Biochemist: A tyrosine on a loop stands out at this site on a gammaproteobacterial acylphosphatase. We start from these sequences.

Target: MFLTVLKSRKIVVSGKVQGVYYRASTREVARQLGLTGWVKNMSNGDVEAITCGESADLDALQKWMQTGPDGASVTALQASEVEMQAFSDFSIIR

Minibinder: ESKKEKIKKFEKKFEKFLKKNPDADKTAYIKFISKYANKLTPPPPKDDEDEENLEEYRKNFSELAKLAKKILKKLKSQ

The predicted pose of the binder on its target:
Amino acid sequence: MFLTVLKSRKIVVSGKVQGVYYRASTREVARQLGLTGWVKNMSNGDVEAITCGESADLDALQKWMQTGPDGASVTALQASEVEMQAFSDFSIIR
Amino acid sequence: ESKKEKIKKFEKKFEKFLKKNPDADKTAYIKFISKYANKLTPPPPKDDEDEENLEEYRKNFSELAKLAKKILKKLKSQ
Repeated sequence: MFLTVLKSRKIVVSGKVQGVYYRASTREVARQLGLTGWVKNMSNGDVEAITCGESADLDALQKWMQTGPDGASVTALQASEVEMQAFSDFSIIR
Repeated sequence: ESKKEKIKKFEKKFEKFLKKNPDADKTAYIKFISKYANKLTPPPPKDDEDEENLEEYRKNFSELAKLAKKILKKLKSQ
């Protein structure tokens, strides 16, 4: 790998995404991809993540998040690059 | 269907998937693992996911991920 650039991305998903293991599955998928960051339930029913890693791994997580786990129904996904943030792990927060 | 039976089914189906898709990428096998982790871990009540359910999901996912690596190694050696 000639150049490794870490980026941070904010991903927000809407739909039936709370109470279906969306946060738990996102955490485990992110960990498998070597990504760090966090995921949380939002009060409006959305799920929000901020995650850090290589662009290819961020793309893989985002692609997975468009479908999510069985039981989830994603109706919208919004993603944006955000200011670089470093994390020690990938966690579920409030 | 018992957890042991569900894991055995995962092994058979994942092995078939890899043989049919030798160039499958990380996203493809993560989707496979995620599907079966969900099957091993019942959805929580709508209100909230509690810590016990989140930890059970983590353990099941991790177990399937380890099995997936073992299967990948086995097929590569053949």

How do they meet?

Structural biologist: The binder's loop and third helix surround that tyrosine, Tyr21, while its second and third helices lie against the target helix bearing Glu28, Val29 and Gln32. These structures and binding effects are model predictions, so experiments might disagree. Each mutant is compared with the template, the best design so far.

Biochemist: What does changing the binder's proline 44 to phenylalanine do?

Structural biologist: Predicted affinity is lower. Pro44 rests against the target's Tyr21, whereas phenylalanine only grazes it and Gly19. The binder's Pro42 also loses its backbone hydrogen bond to Tyr21, so proline's rigidity may help shape this loop.

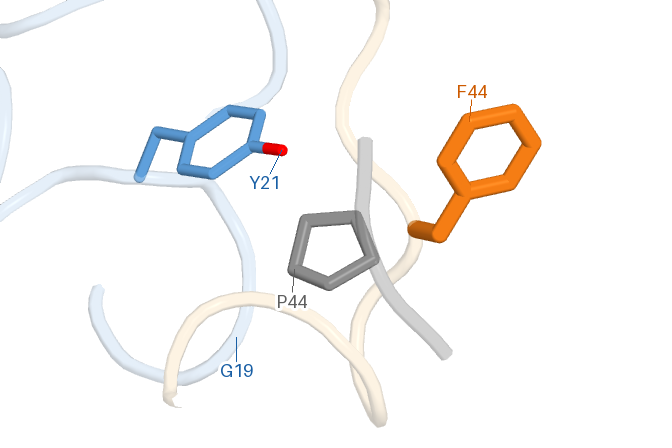
Proline 44 to phenylalanine near the target's Gly19 and Tyr21, with the old side chain gray, the new one orange and target residues blue. In every panel, a dashed line is a polar contact in that particular model; the text counts only contacts that most of the models share.

Biochemist: And tyrosine 57 to alanine with phenylalanine 61 to glutamine, in the third helix?

Structural biologist: Predicted affinity is far lower, with no reliable placement of the binder. In the template, Tyr57 covers the target's Tyr21, Ala24, Ser25 and Glu28, and Phe61 covers its Glu28, Val29 and Gln32. Losing both rings probably strips away much of the buried surface.

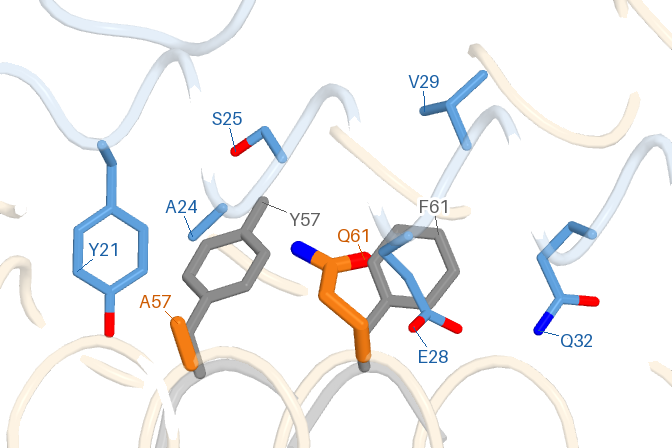
Tyrosine 57 to alanine and phenylalanine 61 to glutamine, with the target's Tyr21, Ala24, Ser25, Glu28, Val29 and Gln32.

Biochemist: What about phenylalanine 61 to asparagine alone?

Structural biologist: That suffices to make predicted affinity far lower and the pose uncertain. A small polar amide is presumably a poor cover for the target's Val29 and the carbon stems of Glu28 and Gln32.

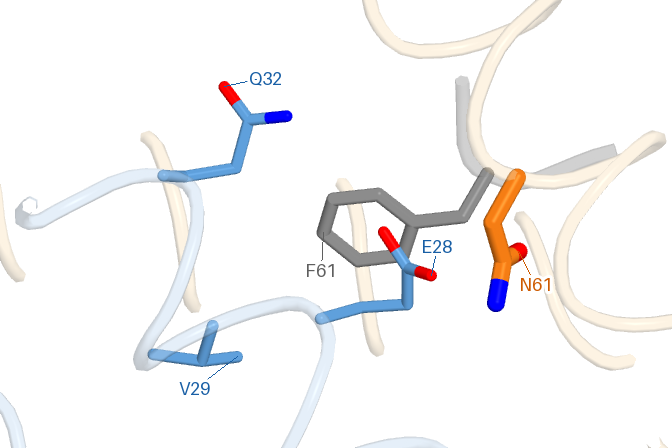
Phenylalanine 61 to asparagine, with the target's Glu28, Val29 and Gln32.

Biochemist: Asparagine 53 to phenylalanine, with tyrosine 57 to serine?

Structural biologist: This mutant has lower predicted affinity. Phe53 touches the target's Tyr21 as asparagine does, but Ser57 merely brushes Ala24, leaving the tyrosine's patch largely bare. The binder's Asn38 also loses its hydrogen bond to the backbone of the target's Asp70.

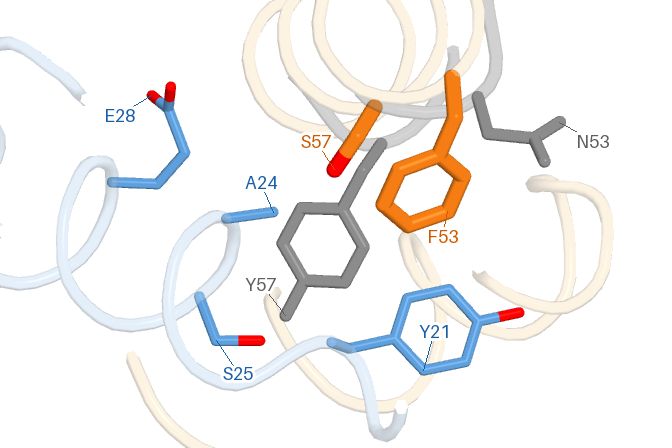
Tyrosine 57 to serine and asparagine 53 to phenylalanine, with the target's Tyr21, Ala24, Ser25 and Glu28.

Biochemist: Suppose asparagine 53 to phenylalanine comes with threonine 41 to tyrosine instead.

Structural biologist: Predicted affinity is about the same, and the template stays. Phe53 reaches the target's Tyr21 and Ala24, but Tyr41 gives up threonine's contact with Tyr21 and finds no lasting partner. The binder's Tyr57 trades that ring for a hydrogen bond to the target's Ser25. Since Phe53 is tolerated here, serine seems the likelier cause of the previous drop.

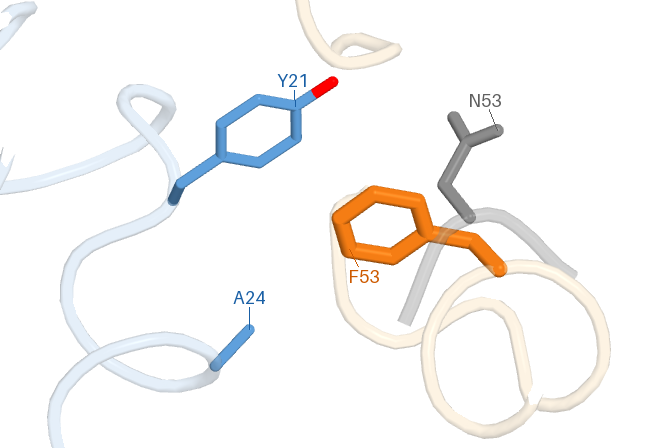
Asparagine 53 to phenylalanine, with the target's Tyr21 and Ala24.

Biochemist: How about leucine 54 to glutamine and tyrosine 57 to glutamine?

Structural biologist: Far lower predicted affinity, and no dependable pose. The template's Leu54 leans on the target's Ile92 and makes a backbone hydrogen bond to Arg27. Glutamines may replace its packing and Tyr57's poorly, though their effects cannot be separated.

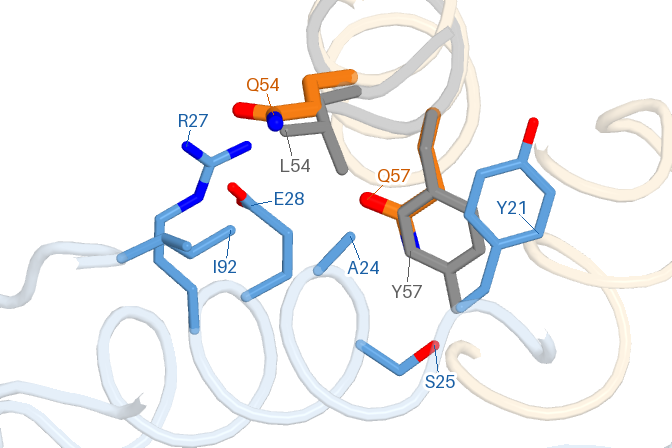
Tyrosine 57 and leucine 54 each to glutamine, with the target's Tyr21, Ala24, Ser25, Arg27, Glu28 and Ile92.

Biochemist: Alanine 65 to tyrosine?

Structural biologist: Predicted affinity comes out lower. Tyrosine presses against the target's Gln32, which alanine hardly reaches, but the binder's Ile30, Tyr57 and Phe61 lose touch with Leu33, Glu28 and Gln32, respectively. The extra bulk may disturb how the helices sit.

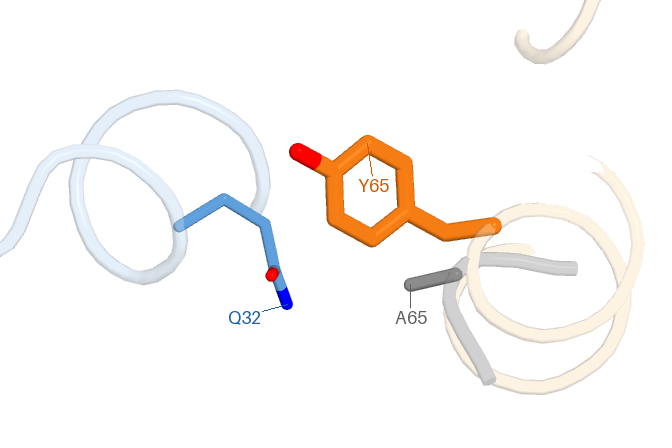
Alanine 65 to tyrosine, with the target's Gln32.

Biochemist: Lysine 35 to glutamate, with tyrosine 57 to tryptophan?

Structural biologist: Predicted affinity is much lower, and the complex cannot be modelled with confidence. The binder's Lys35 just skims the target's Asp70, which glutamate could repel, while tryptophan may be too large for tyrosine's place. Either could be responsible.

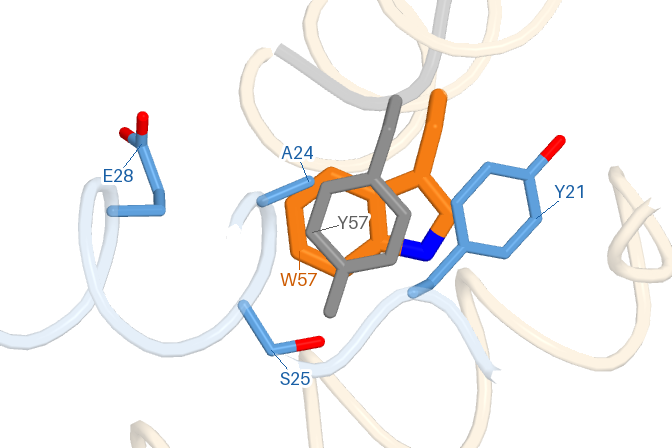
Tyrosine 57 to tryptophan, with the target's Tyr21, Ala24, Ser25 and Glu28.

Biochemist: What happens with glutamate 49 to arginine and arginine 58 to valine?

Structural biologist: The pair gives lower predicted affinity. The binder's Glu49 lies against the target's Tyr21 and hydrogen-bonds to its backbone. Arginine does neither and sits at the fringe of the target's Arg23 and Arg94, where like charges may repel. Val58 keeps the contact with the target's Glu28, although the binder's Tyr57 loses it.

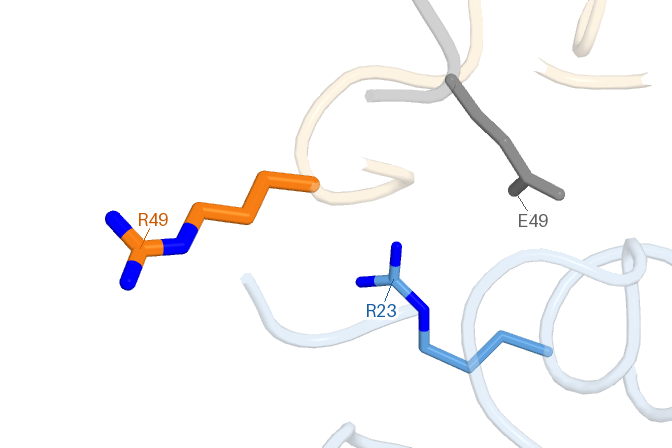
Glutamate 49 to arginine near the target's Arg23, with the old binder laid onto the new pose.

Biochemist: Isoleucine 30 to methionine, plus phenylalanine 61 to asparagine?

Structural biologist: Predicted affinity is far lower, with the binding mode unresolved. The binder's Ile30 normally nestles against the target's Val29, Gln32 and Leu33. Asn61 alone has the same outcome, so we learn little about methionine.

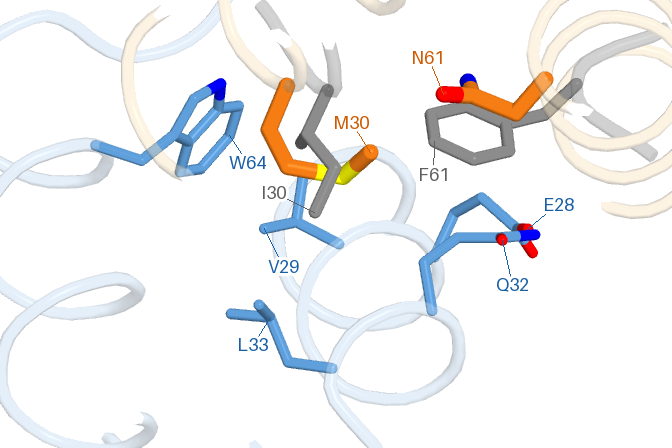
Isoleucine 30 to methionine and phenylalanine 61 to asparagine, with the target's Glu28, Val29, Gln32, Leu33 and Trp64.

Biochemist: And isoleucine 30 to leucine with tyrosine 57 to arginine?

Structural biologist: Here predicted affinity is lower. Leu30 keeps isoleucine's partners. Arg57 hydrogen-bonds to the target's Ser25 and forms a salt bridge with Glu28, but leaves Ala24. The binder's Asn38, Thr41 and Arg58 lose contacts too. New polar bonds may not repay the loss of a well-fitting ring.

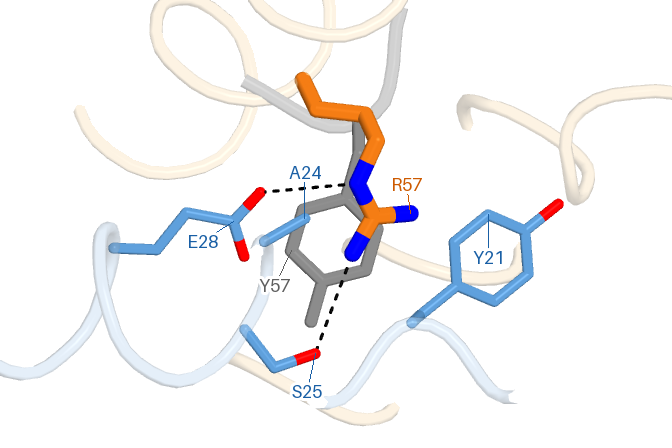
Tyrosine 57 to arginine, with the target's Tyr21, Ala24, Ser25 and Glu28.

Biochemist: Serine 34 to threonine, with leucine 54 to aspartate?

Structural biologist: Predicted affinity is higher, and this becomes the template. Thr34, with its extra methyl, settles against the target's Trp64, which serine scarcely meets. Asp54 retains leucine's contacts with the target's Ile92 and Arg27, adds Ala24, and forms a salt bridge with Arg94. Better packing and complementary charge could both contribute.

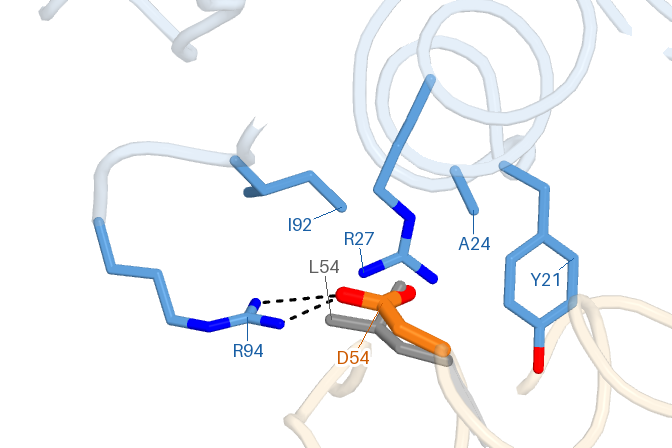
Leucine 54 to aspartate, with the target's Tyr21, Ala24, Arg27, Ile92 and Arg94.

Biochemist: On that template, isoleucine 30 to phenylalanine?

Structural biologist: This gives higher predicted affinity and is carried forward. Isoleucine here touches the target's Val29, Leu33 and Trp64; the ring keeps these and adds Gln32, plausibly filling the mostly nonpolar patch better. The binder's Phe61 also gains contact with Val29, and its Lys35 with the target's Asp70.

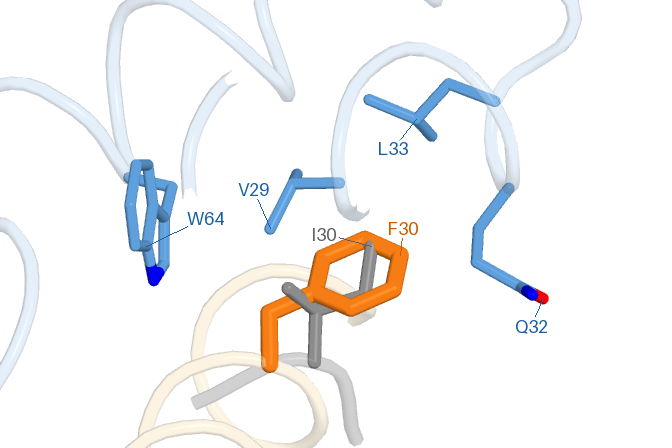
Isoleucine 30 to phenylalanine, with the target's Val29, Gln32, Leu33 and Trp64.

Biochemist: Glutamate 49 to phenylalanine and tyrosine 57 to asparagine?

Structural biologist: Together they leave predicted affinity lower. Phe49 finds the target's Ile92 but gives up glutamate's hold on Tyr21 and its salt bridge with Arg23, a feature of this template. Asn57 keeps only Tyr21, and the binder's Thr41 and Asn53 let go of that ring. Gains elsewhere apparently fail to compensate.

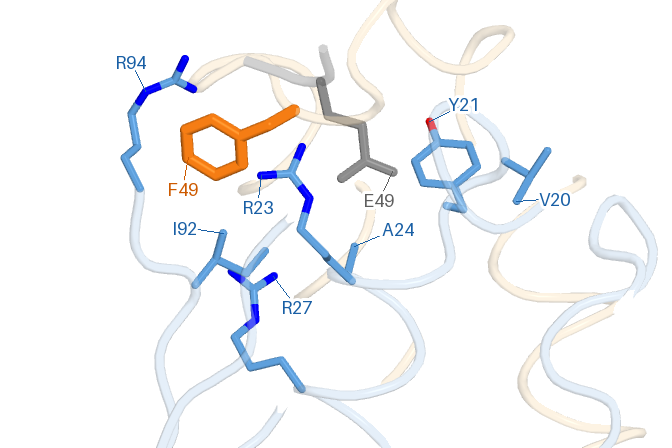
Glutamate 49 to phenylalanine, with the target's Val20, Tyr21, Arg23, Ala24, Arg27, Ile92 and Arg94.

Biochemist: Glutamate 51 to aspartate?

Structural biologist: Predicted affinity is essentially unchanged, so the template keeps glutamate. Aspartate forms a salt bridge with the target's Arg94, which glutamate only grazes. The binder's Asp54 already pairs with that arginine, so another partner may add little.

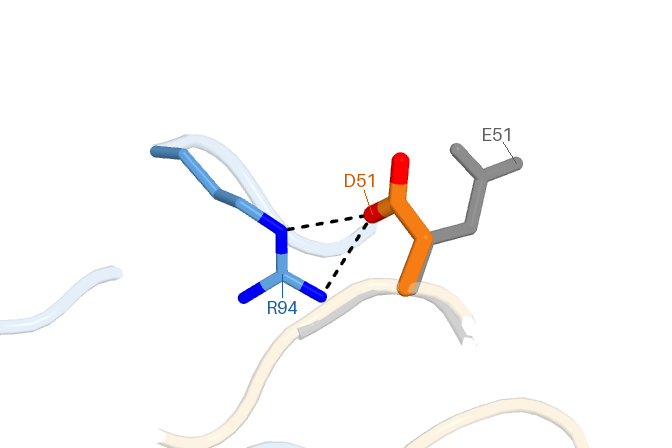
Glutamate 51 to aspartate, with the target's Arg94.

Biochemist: Phenylalanine 30 to leucine, with asparagine 53 to alanine?

Structural biologist: Predicted affinity is higher, making this the template. Leu30 holds the target's Val29, Gln32 and Leu33 but releases Trp64, which the binder's Lys31 now meets. The binder's Lys26 gains contact with the target's Leu33 and a salt bridge with its Asp57. Ala53 still touches the target's Tyr21, and alanine generally suits a helix better than asparagine. The contacts don't reveal which mutation matters more.

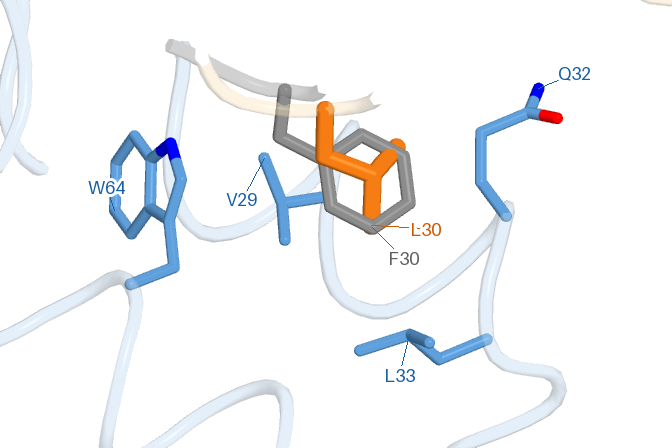
Phenylalanine 30 to leucine, with the target's Val29, Gln32, Leu33 and Trp64.

Biochemist: Which design is best overall?

Structural biologist: That one, carrying Leu30, Thr34, Ala53 and Asp54. Its predicted affinity is far higher than the starting design's, and its interface is modelled with confidence.

Final sequence: ESKKEKIKKFEKKFEKFLKKNPDADKTAYLKFITKYANKLTPPPPKDDEDEEADEEYRKNFSELAKLAKKILKKLKSQ

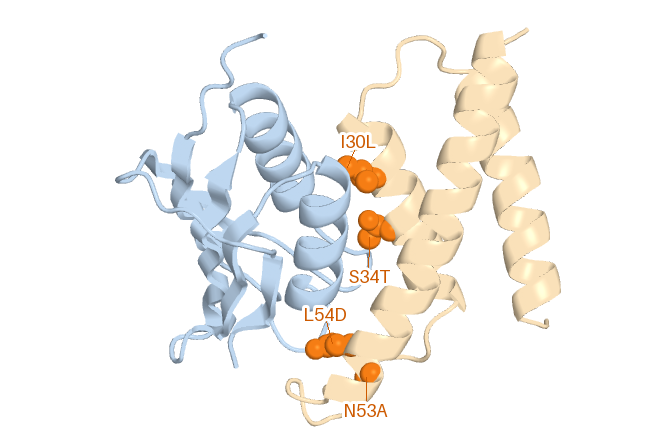
The whole final complex, with the target pale blue, the binder pale orange and side chains that differ from the start as orange spheres.

Biochemist: So what does this target want from a binder?

Structural biologist: The predictions favor an aromatic core: the binder's Phe61 over the target's Glu28 and Val29, and its Tyr57 over Tyr21, Ala24 and Ser25. Every mutant replacing either has lower predicted affinity, although Tyr57 is never changed alone.

Around that core, they favor proline at binder position 44 beside the target's Tyr21, a hydrophobic residue such as leucine or phenylalanine at 30 against Val29 and Leu33, and threonine at 34 against Trp64. Alanine suffices at 53. Acidic side chains at 49 and 54 suit the target's Arg23 and Arg94, though the evidence for 34, 49, 53 and 54 comes from paired mutations.

They argue against small polar replacements for the core rings, bulky rings at binder positions 44 and 65, and probably a positive charge at 49. An added salt bridge alone need not mean higher predicted affinity.